# Exploring a nanobody against a YdeI/OmpD-like protein

The target is a bacterial protein, the bacteriocin resistance YdeI/OmpD-like protein.

Target sequence: METNTSIPEDLQKLFDQKETAYKNFQSFSASSKRIILEWILKAKKTETREKRIVHTVELAERNIKANH

Starting nanobody, numbered sequentially along the chain: EVQLLESGGGEVQPGGSLRLSCAASGFTISTHYMSWYRQAPGKQREWVSTISVGGYAIYAESVKGRFTISRDNAKNTLYLQMSSLRAEDTAVYYCATYSPDSTSLDEDDADYWGQGTLVTVKP

Co-folded model of the target and the binder:
């Protein structure tokens, strides 16, 4: 389990449904994962947070890092 | 040019259903996040639903379980199926998307908007 940055519950729920995305995300560098998770956390509106979560999972399915 | 044209609005009794359509031109809807917003008289515009590039749907809490966003990529058309309609759903409904130059995932408002279609749920 990644010890430096934790996956928030709402993102984890979607990863639970998307095993390939989860495996790929977990293989990203610690710094890349932290950048993505902080980007999700910085969302002010619920709409924005949910879009960032979905985007992160969709790109991770393709082994692509979100927020670049 | 990006253009969005909503249709399907009308009057309906409480508990009724309507399907809204948004015909898009000037871009391919499957490559963009597509959203529905609504604005009731005297209120701020509020987000209703978004469909992602991969087809994932997300909804405002007030409409979960009653509204379904979908798209037909062959017709380049976005839909909003509304059911169990209530008086508080009365609003002008807009479809919207972002320019290719934006991240579409920022707090900023959508860049392109349709003209809207009125949904009236009688008291």
């Amino acid at each position: 389990m990644e010890t430096n940055t934790s996956i928030p519950e709402d993102l984890q729920k979607l990863f639970d449904q998307k095993e390939t995305a989860y495996k790929n995300f977990q293989s990203f560098s610690a710094s890349s994962k932290r950048i993505i998770l902080e980007w999700i956390l910085k969302a002010k509106k619920t709409e924005t947070r949910e879009k960032r979560i979905v985007h992160t999972v969709e790109l991770a399915e393709r082994n692509i890092k979100a927020n670049h | 040019e990006v253009q969005l044209l909503e249709s399907g609005g009308g009057e309906v009794q409480p508990g009724g259903s309507l399907r809204l359509s948004c015909a898009a031109s000037g871009f391919t809807i499957s490559t963009h996040y597509m959203s529905w917003y609504r604005q009731a008289p005297g209120k701020q515009r509020e987000w209703v639903s978004t469909i992602s590039v991969g087809g994932y749907a997300i909804y405002a809490e007030s409409v979960k379980g009653r509204f379904t966003i979908s798209r037909d990529n062959a017709k380049n058309t976005l839909y909003l199926q509304m059911s169990s309609l209530r008086a508080e759903d009365t609003a002008v409904y807009y479809c919207a998307t972002y320019s290719p130059d934006s991240t579409s995932l920022d707090e900023d408002d959508a860049d392109y908007w349709g003209q809207g279609t009125l949904v009236t749920v009688k008291p």

Every structure and outcome here is computed, and none has been measured at the bench.

## Trial 1: D109E

Suppose D109E is present. Does the nanobody become a poorer binder?

Result: No, it is predicted to be about as good as before.

Binder Asp109, in CDR3, only grazes target Lys45, and the longer glutamate finds no lasting partner. Other contacts shift in both directions: binder Asp108 gains a salt bridge to target Lys45, for example, while the backbone of binder Glu107 loses its hydrogen bond to that lysine. These changes may offset one another. The starting design remains the current lead.

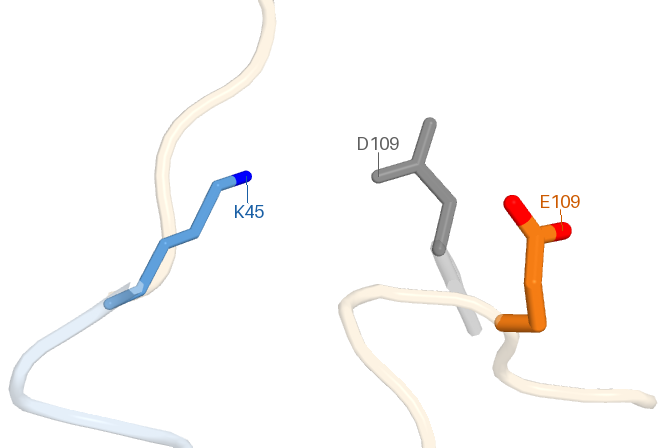
D109E beside target Lys45, with the old side chain in gray, the new one in orange and the target in blue. Each close-up shows one of several predicted models, with close polar atoms joined by dashes; the text goes by what most predictions agree on, which may be fewer bonds.

## Trial 2: Y56A

If Y56A goes into the binder, is the complex more or less stable?

Result: About equally stable, by prediction.

In CDR2, binder Tyr56 lies against target Leu14, Lys18, Val54 and Glu58. Alanine reaches only Val54. Losing the whole ring at so little cost suggests that a side chain can touch a broad patch without contributing much. The current lead keeps its tyrosine.

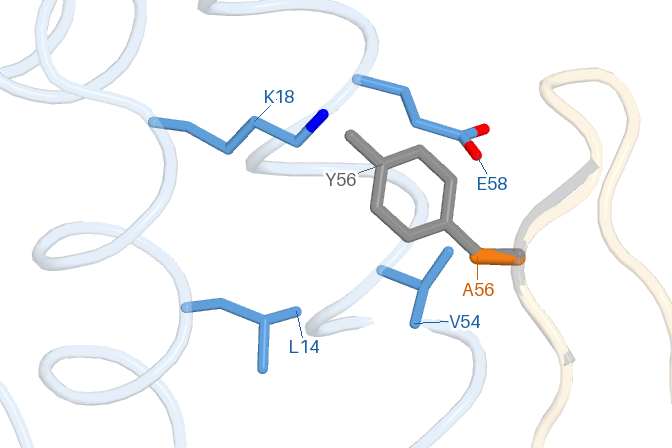
Y56A with target Leu14, Lys18, Val54 and Glu58.

## Trial 3: V53I

Is V53I an upgrade?

Result: No, it is modelled as more of a sidegrade.

Binder Val53, also in CDR2, just brushes target Glu58, and isoleucine does the same. An extra carbon has little to offer a charged neighbor it scarcely reaches. The replacement is not kept.

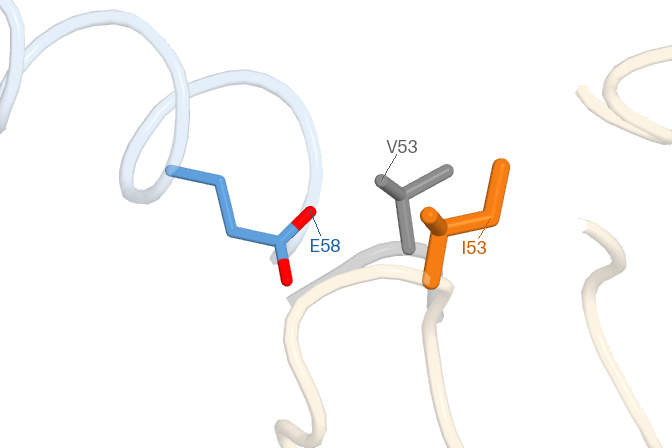
V53I near target Glu58.

## Trial 4: S52R

Suppose the nanobody carries S52R. Does it bind less well?

Result: Yes, it is predicted to be a poorer binder.

Binder Ser52 donates a hydrogen bond from CDR2 to target Glu58. Arginine could in principle pair with that acid, but the variant cannot be placed reliably on the target, so its contacts are unknown. Perhaps the long side chain does not fit where a small hydroxyl does. Ser52 stays.

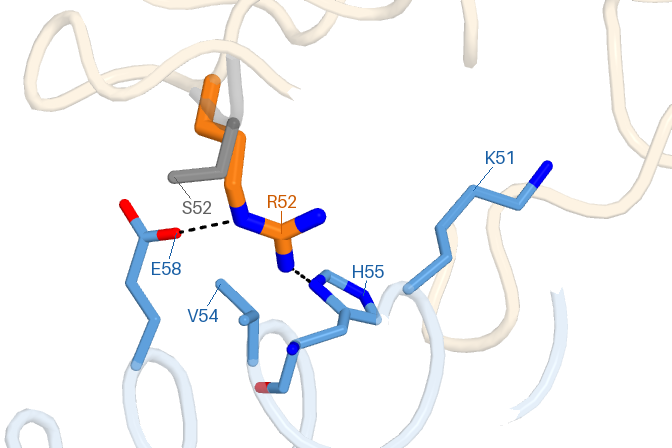
S52R with target Lys51, Val54, His55 and Glu58.

## Trial 5: L105F

With L105F in the binder, does the complex gain or lose stability?

Result: It is predicted to be more stable.

Binder Leu105, in CDR3, nestles among target Trp39, Lys51, Arg52 and His55. Phenylalanine keeps these neighbors, although its backbone loses a hydrogen bond to Arg52. A broad, flat ring plausibly fits better between aromatic residues and the long stems of lysine and arginine.

Nearby, binder Tyr33 shifts from target Lys51 to His55. Binder Tyr37 gains a hydrogen bond to that lysine, while the backbone of binder Ser104 loses one. The L105F variant becomes the current lead.

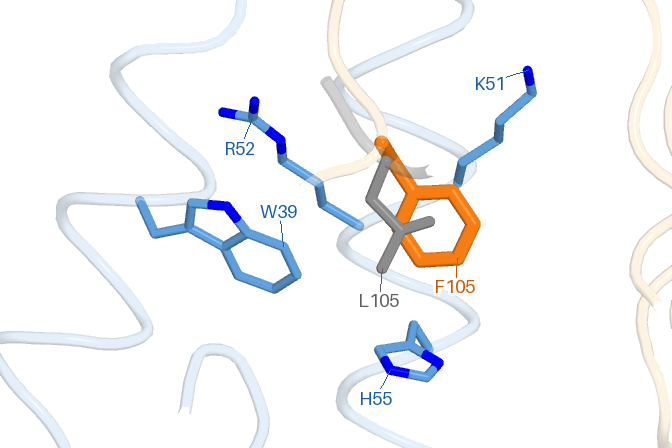
L105F among target Trp39, Lys51, Arg52 and His55.

## Trial 6: Y56N/D108F

Is the pair Y56N/D108F an upgrade?

Result: No, it is a predicted downgrade.

In CDR2, binder Asn56 keeps the contact with target Val54 and adds a hydrogen bond to Glu58, but gives up Leu14. In CDR3, binder Asp108 skims target Lys45, whereas phenylalanine makes no persistent contact. The backbone of binder Ser104 also loses a hydrogen bond to target Arg52.

Trading an acid near a lysine for an unpartnered hydrophobic ring may be costly, but the effects of the two replacements cannot be separated. Neither is carried forward.

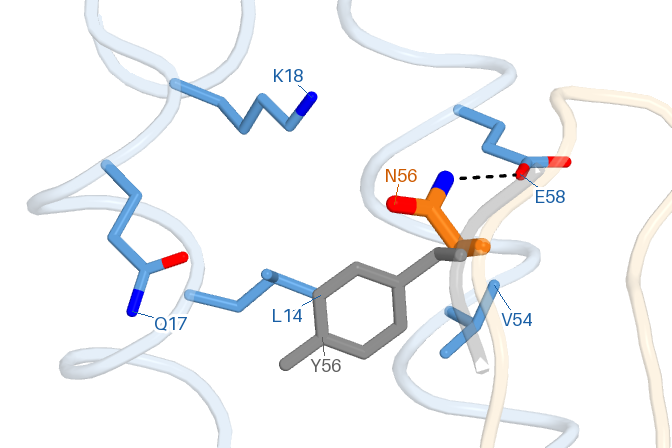
Y56N with target Leu14, Gln17, Lys18, Val54 and Glu58.

## Trial 7: I58L

Suppose I58L is added. Does that make a poorer binder?

Result: No, the prediction is for a better one.

Binder Ile58, in CDR2, rests against target Glu50 and Lys51. Leucine holds both and also reaches Val54 on the same helix. It is the same size as isoleucine but branches farther from the backbone, which may suit this surface better. The backbone of binder Phe105 also picks up a hydrogen bond to target Arg52. I58L joins L105F in the current lead.

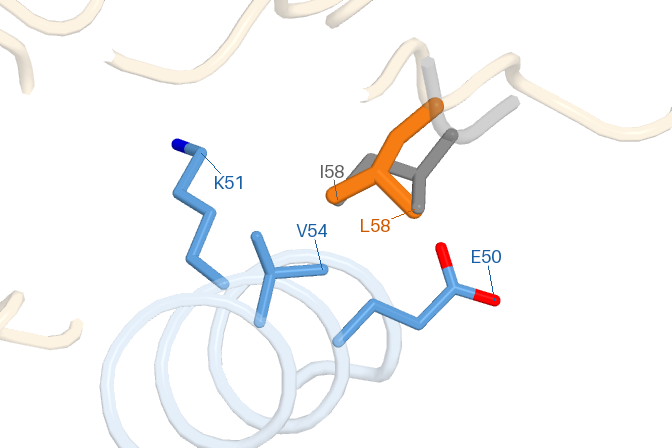
I58L against target Glu50, Lys51 and Val54.

## Trial 8: D106G

If D106G goes in, is the complex more or less stable?

Result: Far less stable, according to the prediction.

Binder Asp106, in CDR3, forms a salt bridge with target Arg52 in the starting design, but in the current lead it has only glancing contact with target Thr48 and Arg52. That hardly explains so large a loss, and the glycine variant yields no trustworthy bound structure. One possibility is that flexible glycine loosens the loop between binder Phe105 and Glu107. Asp106 is retained.

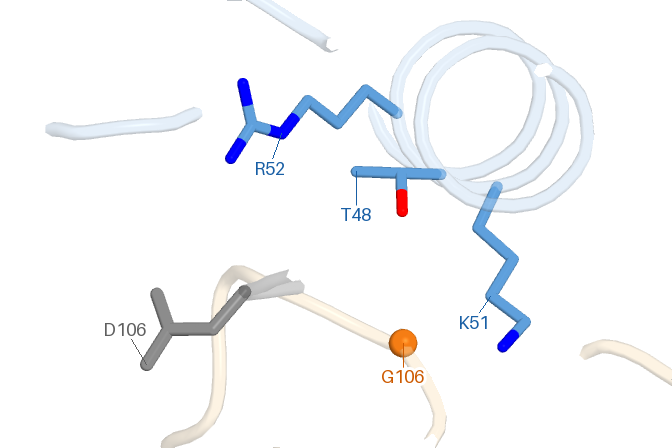
D106G, with the variant laid onto the earlier design's pose, beside target Thr48, Lys51 and Arg52.

## Trial 9: A57T

Does A57T count as an upgrade?

Result: No, the computed outcome is a sidegrade.

Neither alanine nor threonine at this CDR2 position makes sustained contact with the target. Neighboring binder Tyr56 settles against target Glu58, with no evident benefit. The current lead is unchanged.

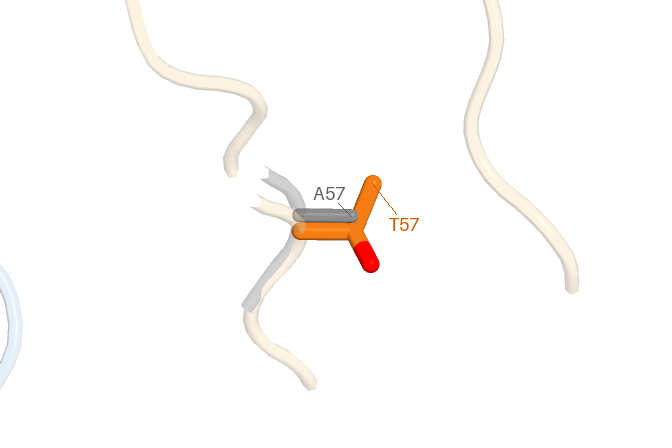
A57T, with no target residue close enough to be drawn.

## Trial 10: H32S/T103H

Suppose H32S/T103H is present. Is the nanobody a poorer binder for it?

Result: No, it is expected to be a better one.

Binder position 32, in CDR1, has no regular target partner as either histidine or serine. Position 103, in CDR3, lightly touches target Trp39 and Asn67 both before and after. The contacts do not explain the gain, and this trial alone cannot assign it to either replacement. Both enter the current lead.

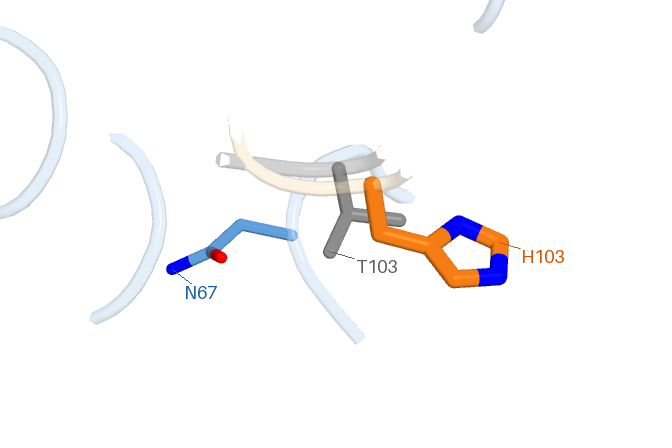
T103H near target Asn67.

## Trial 11: H103T

If H103T restores the threonine while binder Ser32 stays, is the complex more or less stable?

Result: Less stable, as modelled.

Binder His103 grazes target Trp39 and Asn67, and threonine grazes these plus His55. Because only this position changes, the comparison shows that histidine is favored here, at least alongside binder Ser32. Such faint contacts do not reveal why, though an effect on the shape of CDR3 is possible. The current lead keeps His103.

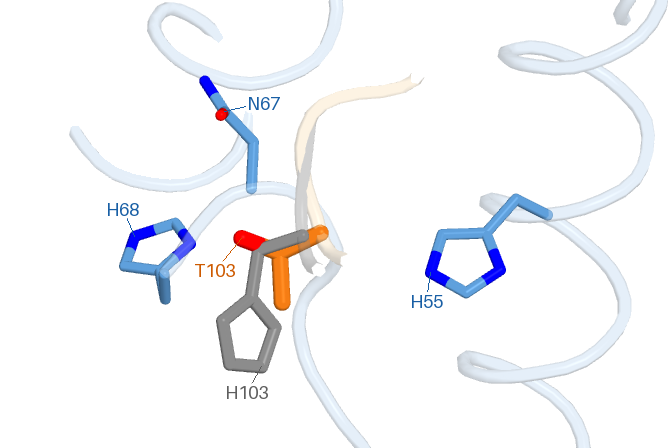
H103T with target His55, Asn67 and His68.

## Trial 12: F105N

Is F105N an upgrade?

Result: No, it is predicted to be a large downgrade.

Binder Phe105 fits against target Trp39, Lys51, Arg52 and His55, with its backbone bonded to Arg52. Asparagine only skims Trp39, Lys51 and His55. Binder Ser104 and Glu107 lose hydrogen bonds too, and new contacts, including a salt bridge from binder Asp106 to target Arg52, do not compensate.

Taken with the leucine comparison, this suggests that the site rewards a large nonpolar surface, which a small amide cannot supply. Phe105 stays.

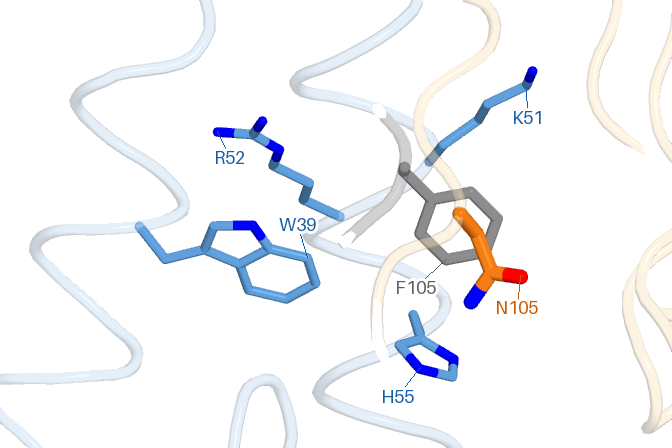
F105N among target Trp39, Lys51, Arg52 and His55.

## Trial 13: Y98A

Suppose the nanobody carries Y98A. Does it become a poorer binder?

Result: Yes, a far poorer one is predicted.

Binder Tyr98, in CDR3, both lies along target Lys51 and hydrogen-bonds to it. Tyrosine suits lysine because its ring can meet the hydrocarbon stem while its hydroxyl meets the charged tip. Alanine loses both interactions.

Hydrogen bonds also disappear between binder Tyr33 and target His55, and between binder Ser104 and target Trp39 and Arg52, so Tyr98 may help seat the wider interface. It is retained.

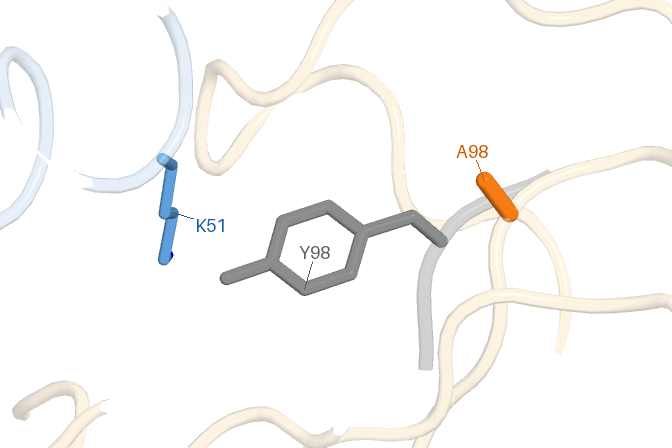
Y98A beside target Lys51.

## Trial 14: Y33H

With Y33H in the binder, is the complex more or less stable?

Result: It is computed to be much less stable.

In the current lead, Tyr33 of CDR1 covers target Val54 and His55 and hydrogen-bonds to the His55 backbone. Histidine still bonds to His55 but loses the packing. Binder Trp47 gains contact with target Lys51, while binder Ser104 loses its backbone bonds to target Trp39 and Arg52. The smaller, more polar ring probably cannot cover this stretch of helix as tyrosine does. The replacement is dropped.

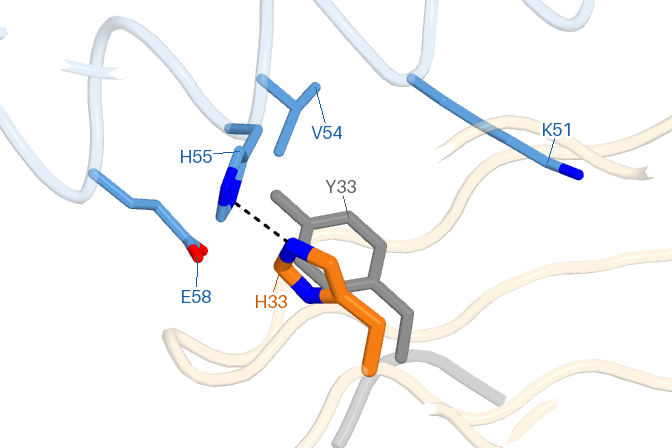
Y33H with target Lys51, Val54, His55 and Glu58.

## Trial 15: Y59E/E107W

Is the combination Y59E/E107W an upgrade?

Result: No, it is a steep downgrade in the prediction.

Binder Tyr59, in CDR2, has a marginal contact with target Glu50, which glutamate loses. Binder Glu107, in CDR3, lies along target Ala43, Lys44, Lys45 and Thr48, forming hydrogen bonds with Thr48 and the backbone of both lysines. Tryptophan merely brushes Thr48, and binder Ser104 loses its bond to target Arg52.

A carboxylate can accept hydrogen bonds from a loop backbone as an indole cannot, so E107W is a plausible cause. However, Y59E puts an acid near an acid, and neither replacement is tested alone. Both are left out.

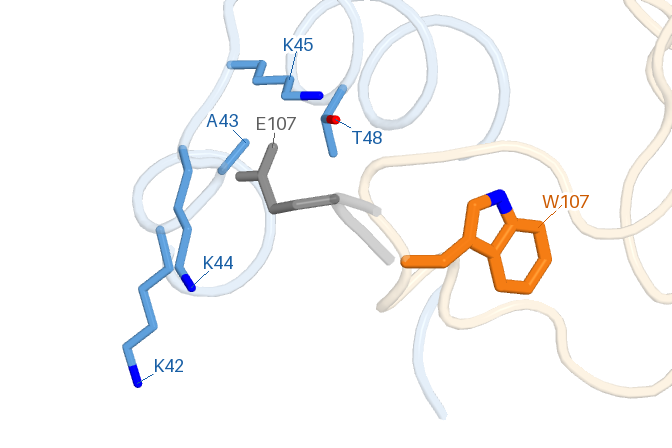
E107W with target Lys42, Ala43, Lys44, Lys45 and Thr48.

## Trial 16: S52T

Suppose S52T is present. Does binding suffer?

Result: Yes, predicted binding is far poorer.

Threonine preserves the hydrogen bond that binder Ser52 makes to target Glu58, and the losses appear in CDR3. Binder Ser104 loses its backbone bonds to target Trp39 and Arg52, and binder Phe105 parts from that tryptophan, although binder Trp47 gains contact with target Lys51. The added methyl group may tilt the nanobody, and limited room would also fit the arginine result. The current lead keeps Ser52.

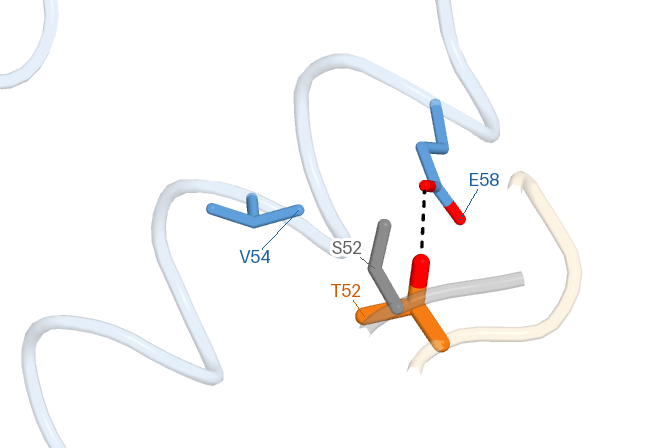
S52T beside target Val54 and Glu58.

## Trial 17: Y33N

If Y33N goes into the binder, is the complex more or less stable?

Result: It is expected to be far less stable.

Binder Tyr33 spans target Val54 and His55 and bonds to the latter's backbone. With asparagine, no dependable arrangement of the complex emerges, so new contacts cannot be read. Since histidine also fares badly, hydrogen-bonding ability alone seems insufficient, and tyrosine's reach and ring surface probably matter. Tyr33 stays.

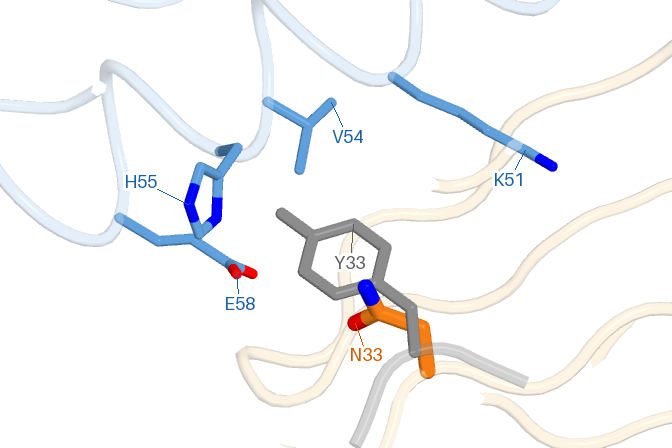
Y33N with target Lys51, Val54, His55 and Glu58.

## The design with H32S/I58L/T103H/L105F

The best design overall is the one reached in trial 10. It is predicted to be far better than the starting nanobody, with moderate confidence in its modelled interface.

Final sequence: EVQLLESGGGEVQPGGSLRLSCAASGFTISTSYMSWYRQAPGKQREWVSTISVGGYALYAESVKGRFTISRDNAKNTLYLQMSSLRAEDTAVYYCATYSPDSHSFDEDDADYWGQGTLVTVKP

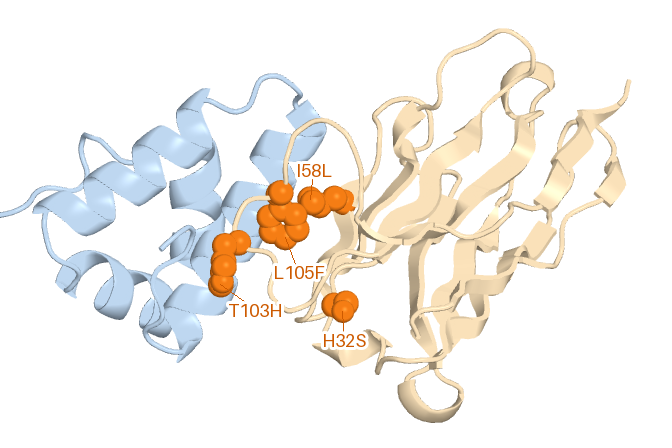
The whole final complex, with the target in pale blue, the binder in pale orange and the side chains that differ from the start as orange spheres.

## What this target wants from a binder

The predictions favor aromatic side chains around the target helix that carries Lys51 and His55. Binder position 105 does best with phenylalanine, set among target Trp39, Lys51, Arg52 and His55. Tyrosine is favored at binder position 98, against target Lys51, and at position 33, against target Val54 and His55. In both places it combines packing with a hydrogen bond.

In the binder's CDR2, shape appears to matter closely. Leucine is preferred to isoleucine at position 58, and a small serine is preferred at position 52, facing target Glu58. In CDR3, the predictions favor His103 and Asp106 despite their light contacts. Binder Glu107, bonded to the target loop at Lys44 and Lys45, also looks worth keeping, though that evidence comes from a paired replacement. The value of binder Ser32 remains unresolved.

The predictions argue against shrinking the rings at binder positions 33, 98 and 105, enlarging Ser52, or putting glycine at 106. They also disfavor both pairs that include swapping a CDR3 acid for a bulky aromatic residue. Modest changes at binder positions 53, 57 and 109, and even alanine at 56, make little predicted difference.